The starting design was a 113-residue nanobody set against a DUF7352 domain-containing protein from Vividuovirus. Every binding outcome described here, like every structure, came from computation rather than experiment. Residues are numbered sequentially along each chain, not by an antibody scheme, and belong to the binder unless assigned to the target.

Target sequence: MHRTARMNEPTLTIHRRTVGVTDWQSFTVPGYVKRLLSVALSRDPLLAEIGIDMWYEVYPEHEGASEVAVQVIGTGGRFPTARLGDPIGTVVTPAGMVWHVYAYSKFEAPQ

Starting nanobody: QVQLQESGGGLVQPGGSLRLSCAASGTTISNNLLGWYRQAPGKERELVASIANPRYTYYAESVEGRFTISRDNVKNTLYLQMNSLKPEDTAMYYCRDISTDSWGQGTQVTVSS

Predicted structure:
Amino acid sequence: MHRTARMNEPTLTIHRRTVGVTDWQSFTVPGYVKRLLSVALSRDPLLAEIGIDMWYEVYPEHEGASEVAVQVIGTGGRFPTARLGDPIGTVVTPAGMVWHVYAYSKFEAPQ
Amino acid sequence: QVQLQESGGGLVQPGGSLRLSCAASGTTISNNLLGWYRQAPGKERELVASIANPRYTYYAESVEGRFTISRDNVKNTLYLQMNSLKPEDTAMYYCRDISTDSWGQGTQVTVSS
């Protein structure tokens, strides 16, 4: 039985990463991050006011790794524009803090 | 290996003050997301205060205006200044480096007349 087209097609999946409220942060994931999807407050009660879940599309078995850079900015706050990514979303905490999340991804092929 | 060591707990009268310290080793805590948690007998552990950078701090409503979180990057130490203590503040207090998912062993705070 030969289904070569289906067996050769890349498989995309959605992963989640919890990040915190910080001015600048990054993390590295294996594979090629295709798209940053959305953010929401963490559902972990130990992180409810300070944790932000981020979802992204990835080809996890693609050789190489992706760096995801994140900035979390409060309404009315000043922030640097260098290395600023795209707006991904805005979250409102139970205490009423409003956080705007910017991010981008950069793929690094294996050396 | 990340290690967090709390100190500064003890017995204090209502209205008193304590300063908790959390010395970190095996990591540099500058720019990490850090927090103080507490767990009273028979209750779930709860976040008391967190600090991500000098411009963002979070406090639980029950401690707002009485507790102050801070960090000293030179000493690699996280602090919790607790003022106007109440019997309800009695708990085991834990520091956590959320960025590395590391916990200290805890220090007991007891507020009683």

Leu33 of CDR1 rested on target Gly20 and Ile50. In CDR2, Tyr56 lay against target Val21, and Tyr58 against target Glu49 and Ile50, while Ile98 of CDR3 met target Leu47. From the framework, Leu47 touched target Ile50, and Tyr37 leaned on target Leu46 and hydrogen-bonded to its backbone. Each variant was compared with the best design so far, called the parent sequence.

Tyr58→Asn + Arg96→Leu replaced the ring on target Glu49 and Ile50 and a CDR3 arginine that grazed target Leu46 and Leu47. Its predicted effect was to weaken binding. No reliable pose emerged, so neither substitution could be singled out.

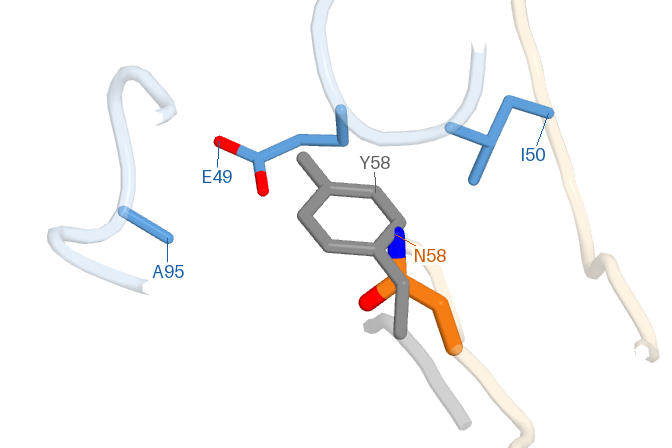
Tyr58→Asn beside target Glu49, Ile50 and Ala95, with the old side chain gray, the new one orange and target residues blue. Here and below, any dashes link polar atoms that lie close in one sampled model; the discussion ignores those that don't recur across predictions.

Leu33→Phe + Ile98→Val altered the side chains on target Gly20 and Ile50 and on target Leu47, respectively. The pair had a neutral influence on modeled binding. Phe33 additionally reached target Val19 and Leu47, and Val98 kept the old contact, so broader coverage alone did not suffice.

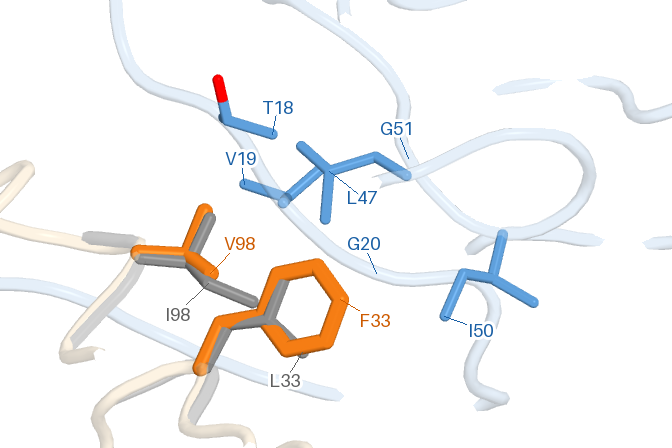
Leu33→Phe + Ile98→Val near target Val19, Gly20, Leu47 and Ile50.

Tyr56→Phe + Tyr58→Trp exchanged the rings on target Val21 and on target Glu49 and Ile50. The modeled complex suggested essentially unchanged binding. Trp58 extended to target Ala48 while Phe56 drew back from target Val21, perhaps offsetting each other.

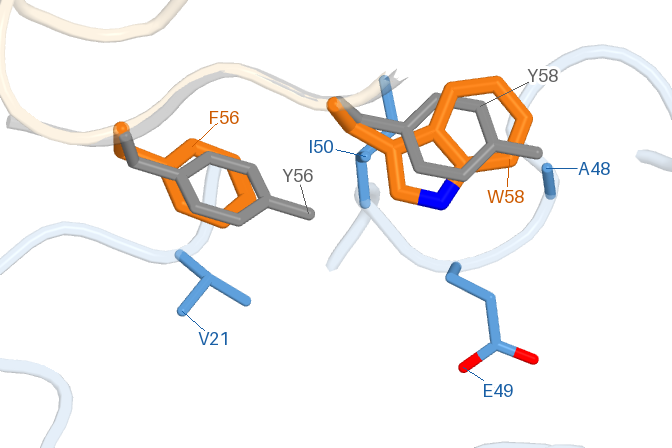
Tyr56→Phe + Tyr58→Trp with target Val21, Ala48, Glu49 and Ile50.

Ser50→Thr + Tyr56→Phe changed a CDR2 serine that skimmed target Ile50 and the ring on target Val21. The predicted effect was to leave binding about as it was. Thr50 took up the contact with target Ile50 that framework Leu47 lost, and Phe56 moved to target Thr22, apparently an even trade.

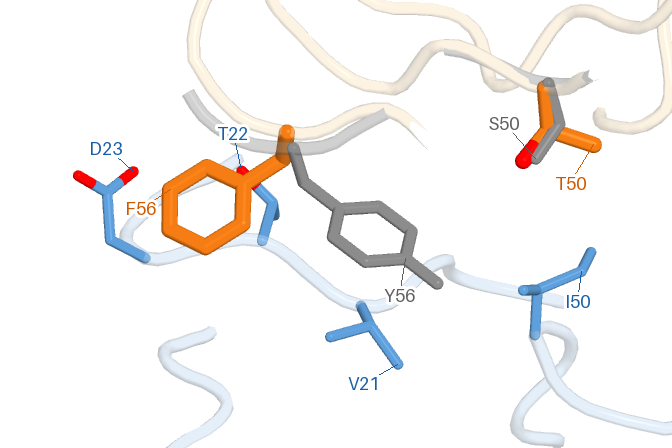
Tyr56→Phe + Ser50→Thr with target Val21, Thr22 and Ile50.

Ser50→Gly + Asn53→Ala + Tyr56→Ala + Arg96→Thr trimmed the ring on target Val21 and three residues lightly touching target Ile50, Thr22, Asp23, Leu46 and Leu47. The set was neutral toward computed binding. The binder shifted, losing the Tyr37 hydrogen bond but settling Ala52 on target Gly20 and Ala53 on target Thr22, which may have compensated.

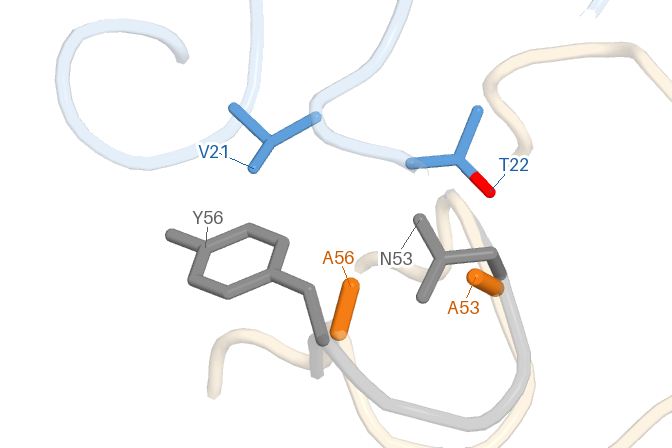
Tyr56→Ala + Asn53→Ala beside target Val21 and Thr22.

Leu33→Phe + Tyr56→Trp enlarged the residues on target Gly20 and Ile50 and on target Val21. The model suggested tighter binding, and this became the parent sequence. Phe33 spread across target Thr18, Val19, Gly20, Leu47 and Ile50. Trp56 hydrogen-bonded to the backbone of target Val21 and lay against target Val21, Thr22 and Ile50. Asn32 gained a hydrogen bond to target Arg17, although Tyr37 lost its own. Glycine leaves a strand open to a flat ring, and tryptophan combines a broad face with an NH donor. Since Phe33 had been neutral alongside Val98, the gain may have needed both rings.

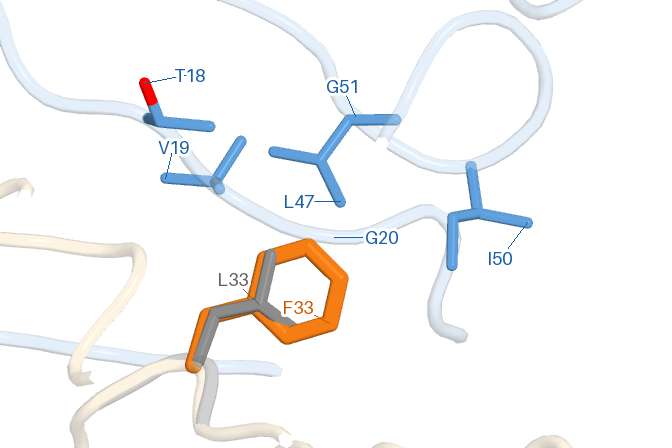
Leu33→Phe over target Thr18, Val19, Gly20, Leu47 and Ile50.

Asn32→Asp + Asn53→Thr + Trp56→His + Arg96→Tyr replaced the residues bonded to target Arg17 and Val21, an asparagine brushing target Thr22 and Trp24, and an arginine now salt-bridged to target Asp44. The predicted effect was to weaken binding greatly. No dependable pose was found, plausibly because several anchors changed at once.

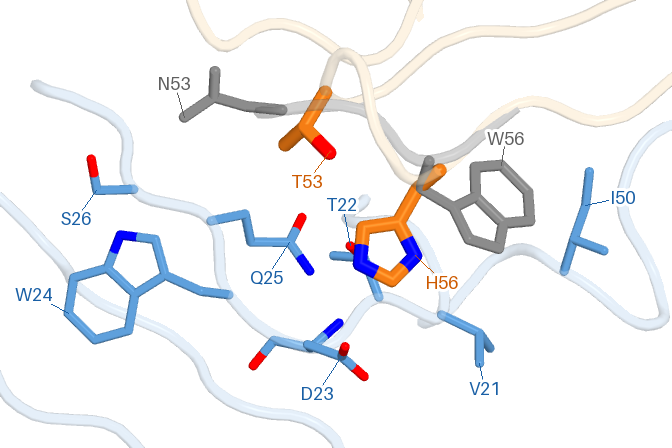
Trp56→His + Asn53→Thr laid onto the parent pose near target Val21, Thr22, Trp24 and Ile50.

Phe33→Leu + Trp56→Leu removed the rings covering target Thr18 through Thr22. The pair disfavored binding in the model. Leu33 missed target Thr18 and Val19, Leu56 could not bond to the target backbone, and the shifted pose lost the Arg96 salt bridge. Hydrophobicity alone seemed a poor replacement for the rings.

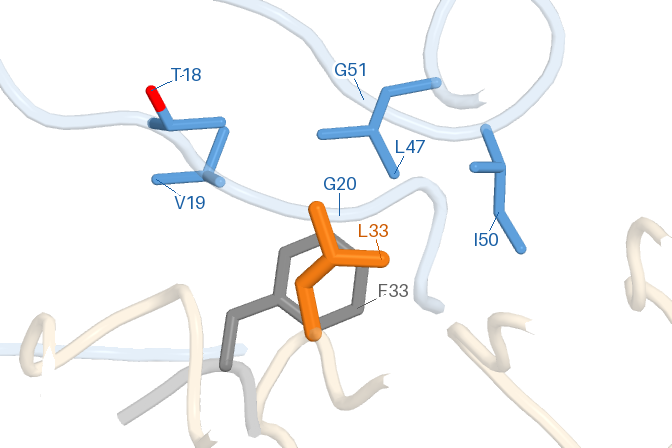
Phe33→Leu with target Thr18, Val19, Gly20, Leu47 and Ile50.

Ser50→Ile + Asn53→Thr placed branched side chains where contact with target Ile50 and the target's Thr22–Ser26 stretch had been faint. The modeled complex suggested looser binding. The new isoleucine met target Ile50 and the Thr53 backbone bonded to target Thr22, while Asn32 lost target Arg17. These mixed changes did not clearly explain the result.

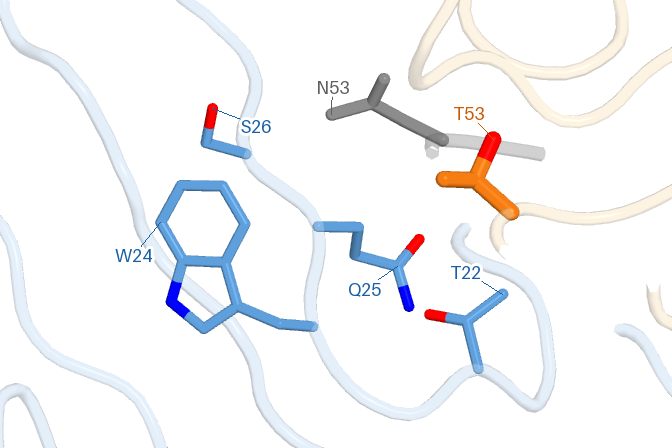
Asn53→Thr near target Thr22, Trp24, Gln25 and Ser26.

Thr28→Asp + Ile98→Asn changed a CDR1 residue without a steady partner and the isoleucine on target Thr18 and Leu47. The predicted effect was stronger binding, and both were carried forward. Asp28 made no stable contact, Asn98 kept target Leu47, and Ser99 gained a hydrogen bond to the backbone of target Thr18. The less bulky asparagine may have let CDR3 settle against that strand.

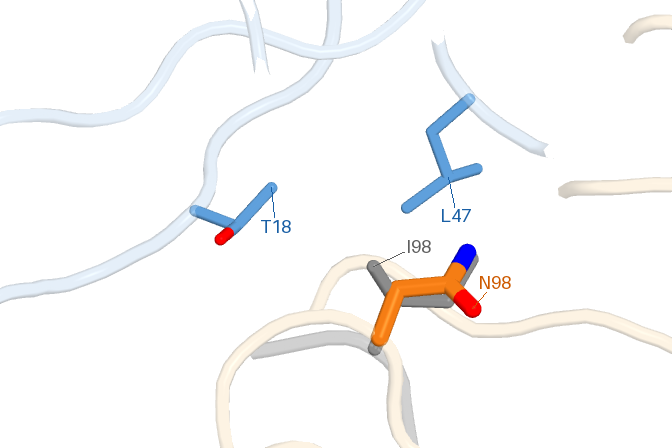
Ile98→Asn beside target Thr18 and Leu47.

Ile29→Arg + Tyr58→Lys put positive charges at an unengaged CDR1 position and in place of the ring on target Ile50. The pair favored binding in the model and entered the parent sequence. Arg29 only grazed target Thr28, and Lys58 still lay on target Ile50. The benefit was possibly indirect, as salt bridges appeared from Asp28 to target Arg17 and from Arg55 to target Asp23, and Thr100 came to rest on target Arg17.

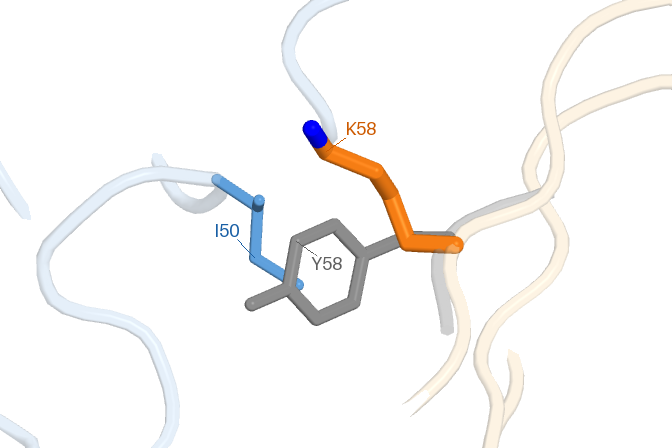
Tyr58→Lys beside target Ile50.

Ser30→Arg + Leu34→Met + Ser50→Val + Arg55→Lys involved a serine skimming target Ser26 and Phe27, an unengaged leucine, the serine near target Ile50 and the arginine paired with target Asp23. The model suggested tighter binding, and all four were kept. Only Val50 made steady contact, offering a compact nonpolar surface to target Ile50, though its contribution was not isolated. Both recent salt bridges vanished, so neither appeared essential.

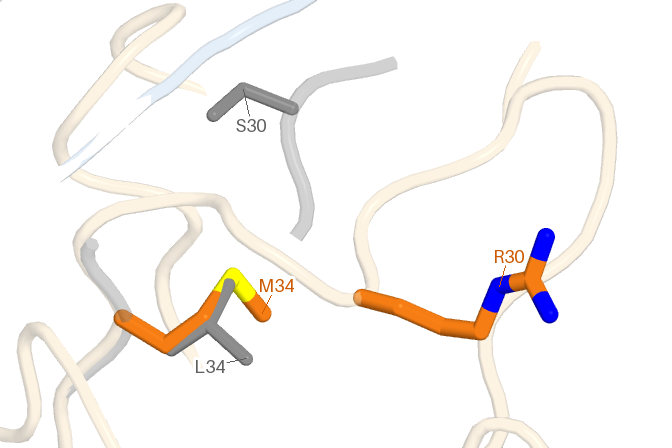
Ser30→Arg + Leu34→Met, with no target residue close enough to be drawn.

Trp56→Asn + Asn98→His replaced the ring spanning target Val21, Thr22 and Ile50 and the residue on target Leu47. The predicted effect was to weaken binding sharply. Asn56 preserved the backbone hydrogen bond but, of the ring's packing partners, kept only target Ile50. His98 turned to target Thr18 and the pose shifted. Tryptophan's surface probably mattered beyond its hydrogen bond.

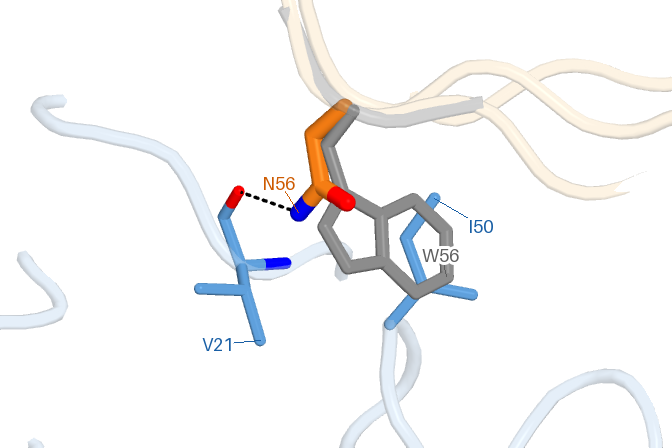
Trp56→Asn with target Val21 and Ile50.

Asn98→Ile + Ser99→Glu changed the residue on target Leu47 and the serine joined backbone to backbone with target Thr18. The pair strongly disfavored modeled binding. Ile98 regained target Thr18 and Glu99 formed a salt bridge with target Arg17, but the backbone link disappeared, as did hydrogen bonds from Asn53 to target Thr22 and Trp24. The charge pair apparently could not repay those losses.

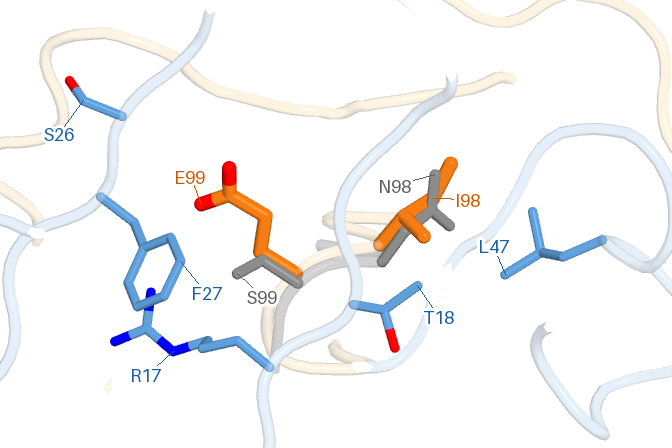
Ser99→Glu + Asn98→Ile near target Arg17, Thr18 and Leu47.

Val50→Ile + Asn53→His enlarged the valine on target Ile50 and the asparagine bonded to target Thr22 and the backbone of target Trp24. The modeled complex suggested looser binding. His53 made neither bond, and although the isoleucine reached target Ile50, Trp56 no longer did. Lost hydrogen bonding or crowding could have been responsible.

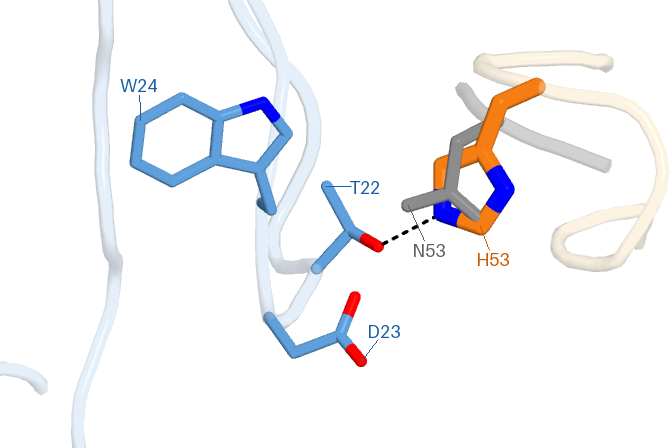
Asn53→His beside target Thr22, Asp23 and Trp24.

Asn98→Tyr + Asp101→Gln altered the residue on target Leu47 and a CDR3 aspartate just within reach of target Arg16. The predicted effect was much weaker binding. Tyr98 kept target Leu47 and Gln101 met target Arg17, but the binder moved, separating Tyr37 from target Leu46 and Ala52 and Asn53 from target Thr22. Added bulk or lost negative charge may have unseated it.

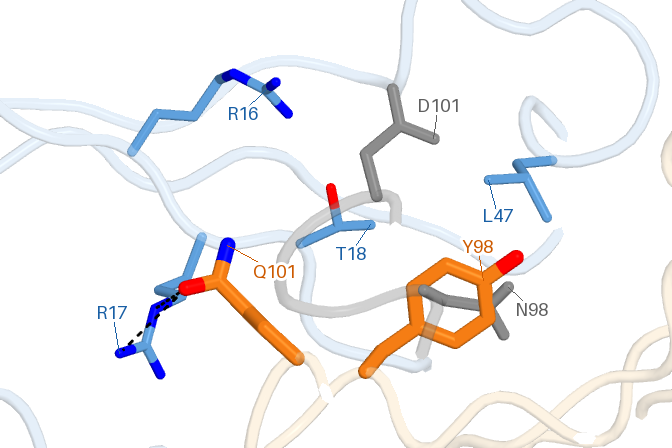
Asn98→Tyr + Asp101→Gln with target Arg16, Arg17, Thr18 and Leu47.

Phe33→Leu + Asn98→Leu replaced the ring over target Thr18 through Gly20 and the asparagine that shared target Leu47 with it. The pair heavily disfavored binding in the model. Leu98 retained its partner, but Leu33 reached only target Gly20 and Ile50, and the displaced binder lost the Asn53 bond to target Thr22. The ring had probably helped hold the pose.

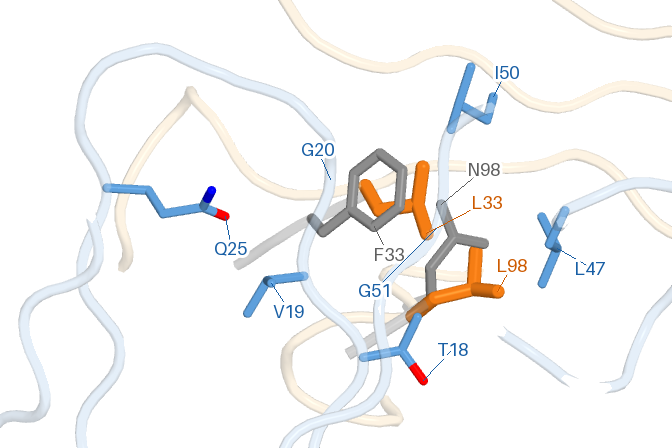
Phe33→Leu + Asn98→Leu near target Thr18, Val19, Gly20, Leu47 and Ile50.

Lys58→Arg + Arg96→Phe + Ser99→Tyr + Asp101→Tyr changed residues lightly touching target Ile50 and Arg16, along with those bonded to target Asp44 and Thr18. The model suggested far looser binding. The pose shifted, Arg58 grazed target Leu46, Phe96 found no partner, and both tyrosines went to target Arg17. Losing the salt bridge and the backbone pairing with target Thr18 was a likely cause.

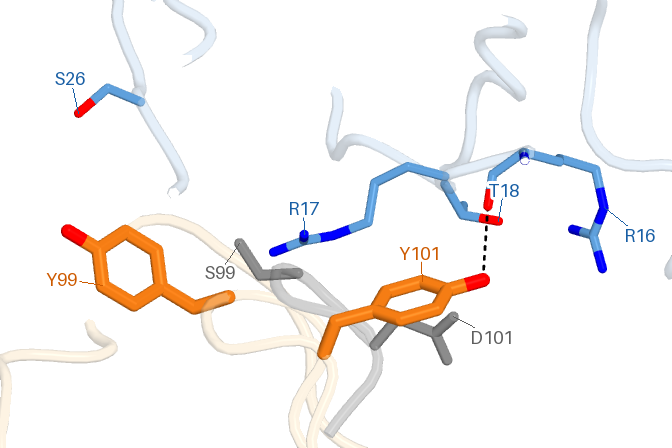
Ser99→Tyr + Asp101→Tyr with target Arg16, Arg17, Thr18 and Ser26.

The best design overall carried Thr28→Asp + Ile29→Arg + Ser30→Arg + Leu33→Phe + Leu34→Met + Ser50→Val + Arg55→Lys + Tyr56→Trp + Tyr58→Lys + Ile98→Asn. Its interface was modeled with confidence, and it was predicted to bind far better than the start.

Final nanobody: QVQLQESGGGLVQPGGSLRLSCAASGTDRRNNFMGWYRQAPGKERELVAVIANPKWTKYAESVEGRFTISRDNVKNTLYLQMNSLKPEDTAMYYCRDNSTDSWGQGTQVTVSS

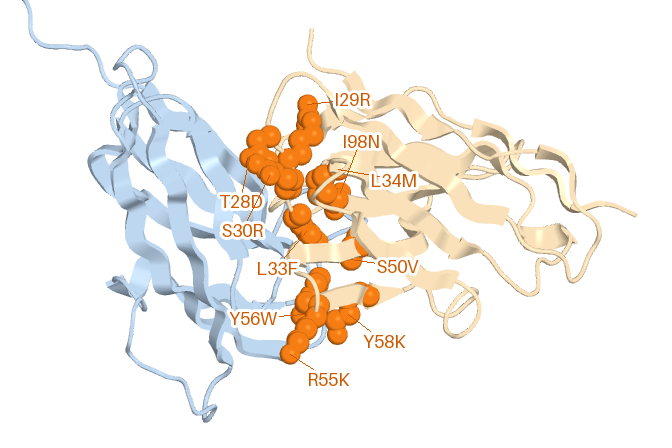
The final complex, with the target pale blue, the binder pale orange and side chains differing from the start as orange spheres.

The predictions favored two aromatic anchors: Phe33 across the target's Thr18–Gly20 strand and Leu47, and Trp56 over target Val21, Thr22 and Ile50 with a backbone hydrogen bond. Around them, the preferred design placed compact Val50 on target Ile50, Ala52 on target Thr22, Tyr37 on target Leu46, Asn98 on target Leu47 and Thr100 on target Arg17. Polar links completed the interface, from Asn53 to target Thr22 and Trp24, from Arg96 to target Asp44, and from the Ser99 backbone to target Thr18. Once this arrangement had formed, the predictions disfavored variants that shrank the rings, put isoleucine at position 50, replaced Asn53 or Arg96, or added bulk at positions 98, 99 and 101. Because substitutions always came in groups, these preferences were inferences from combinations rather than tests of single residues.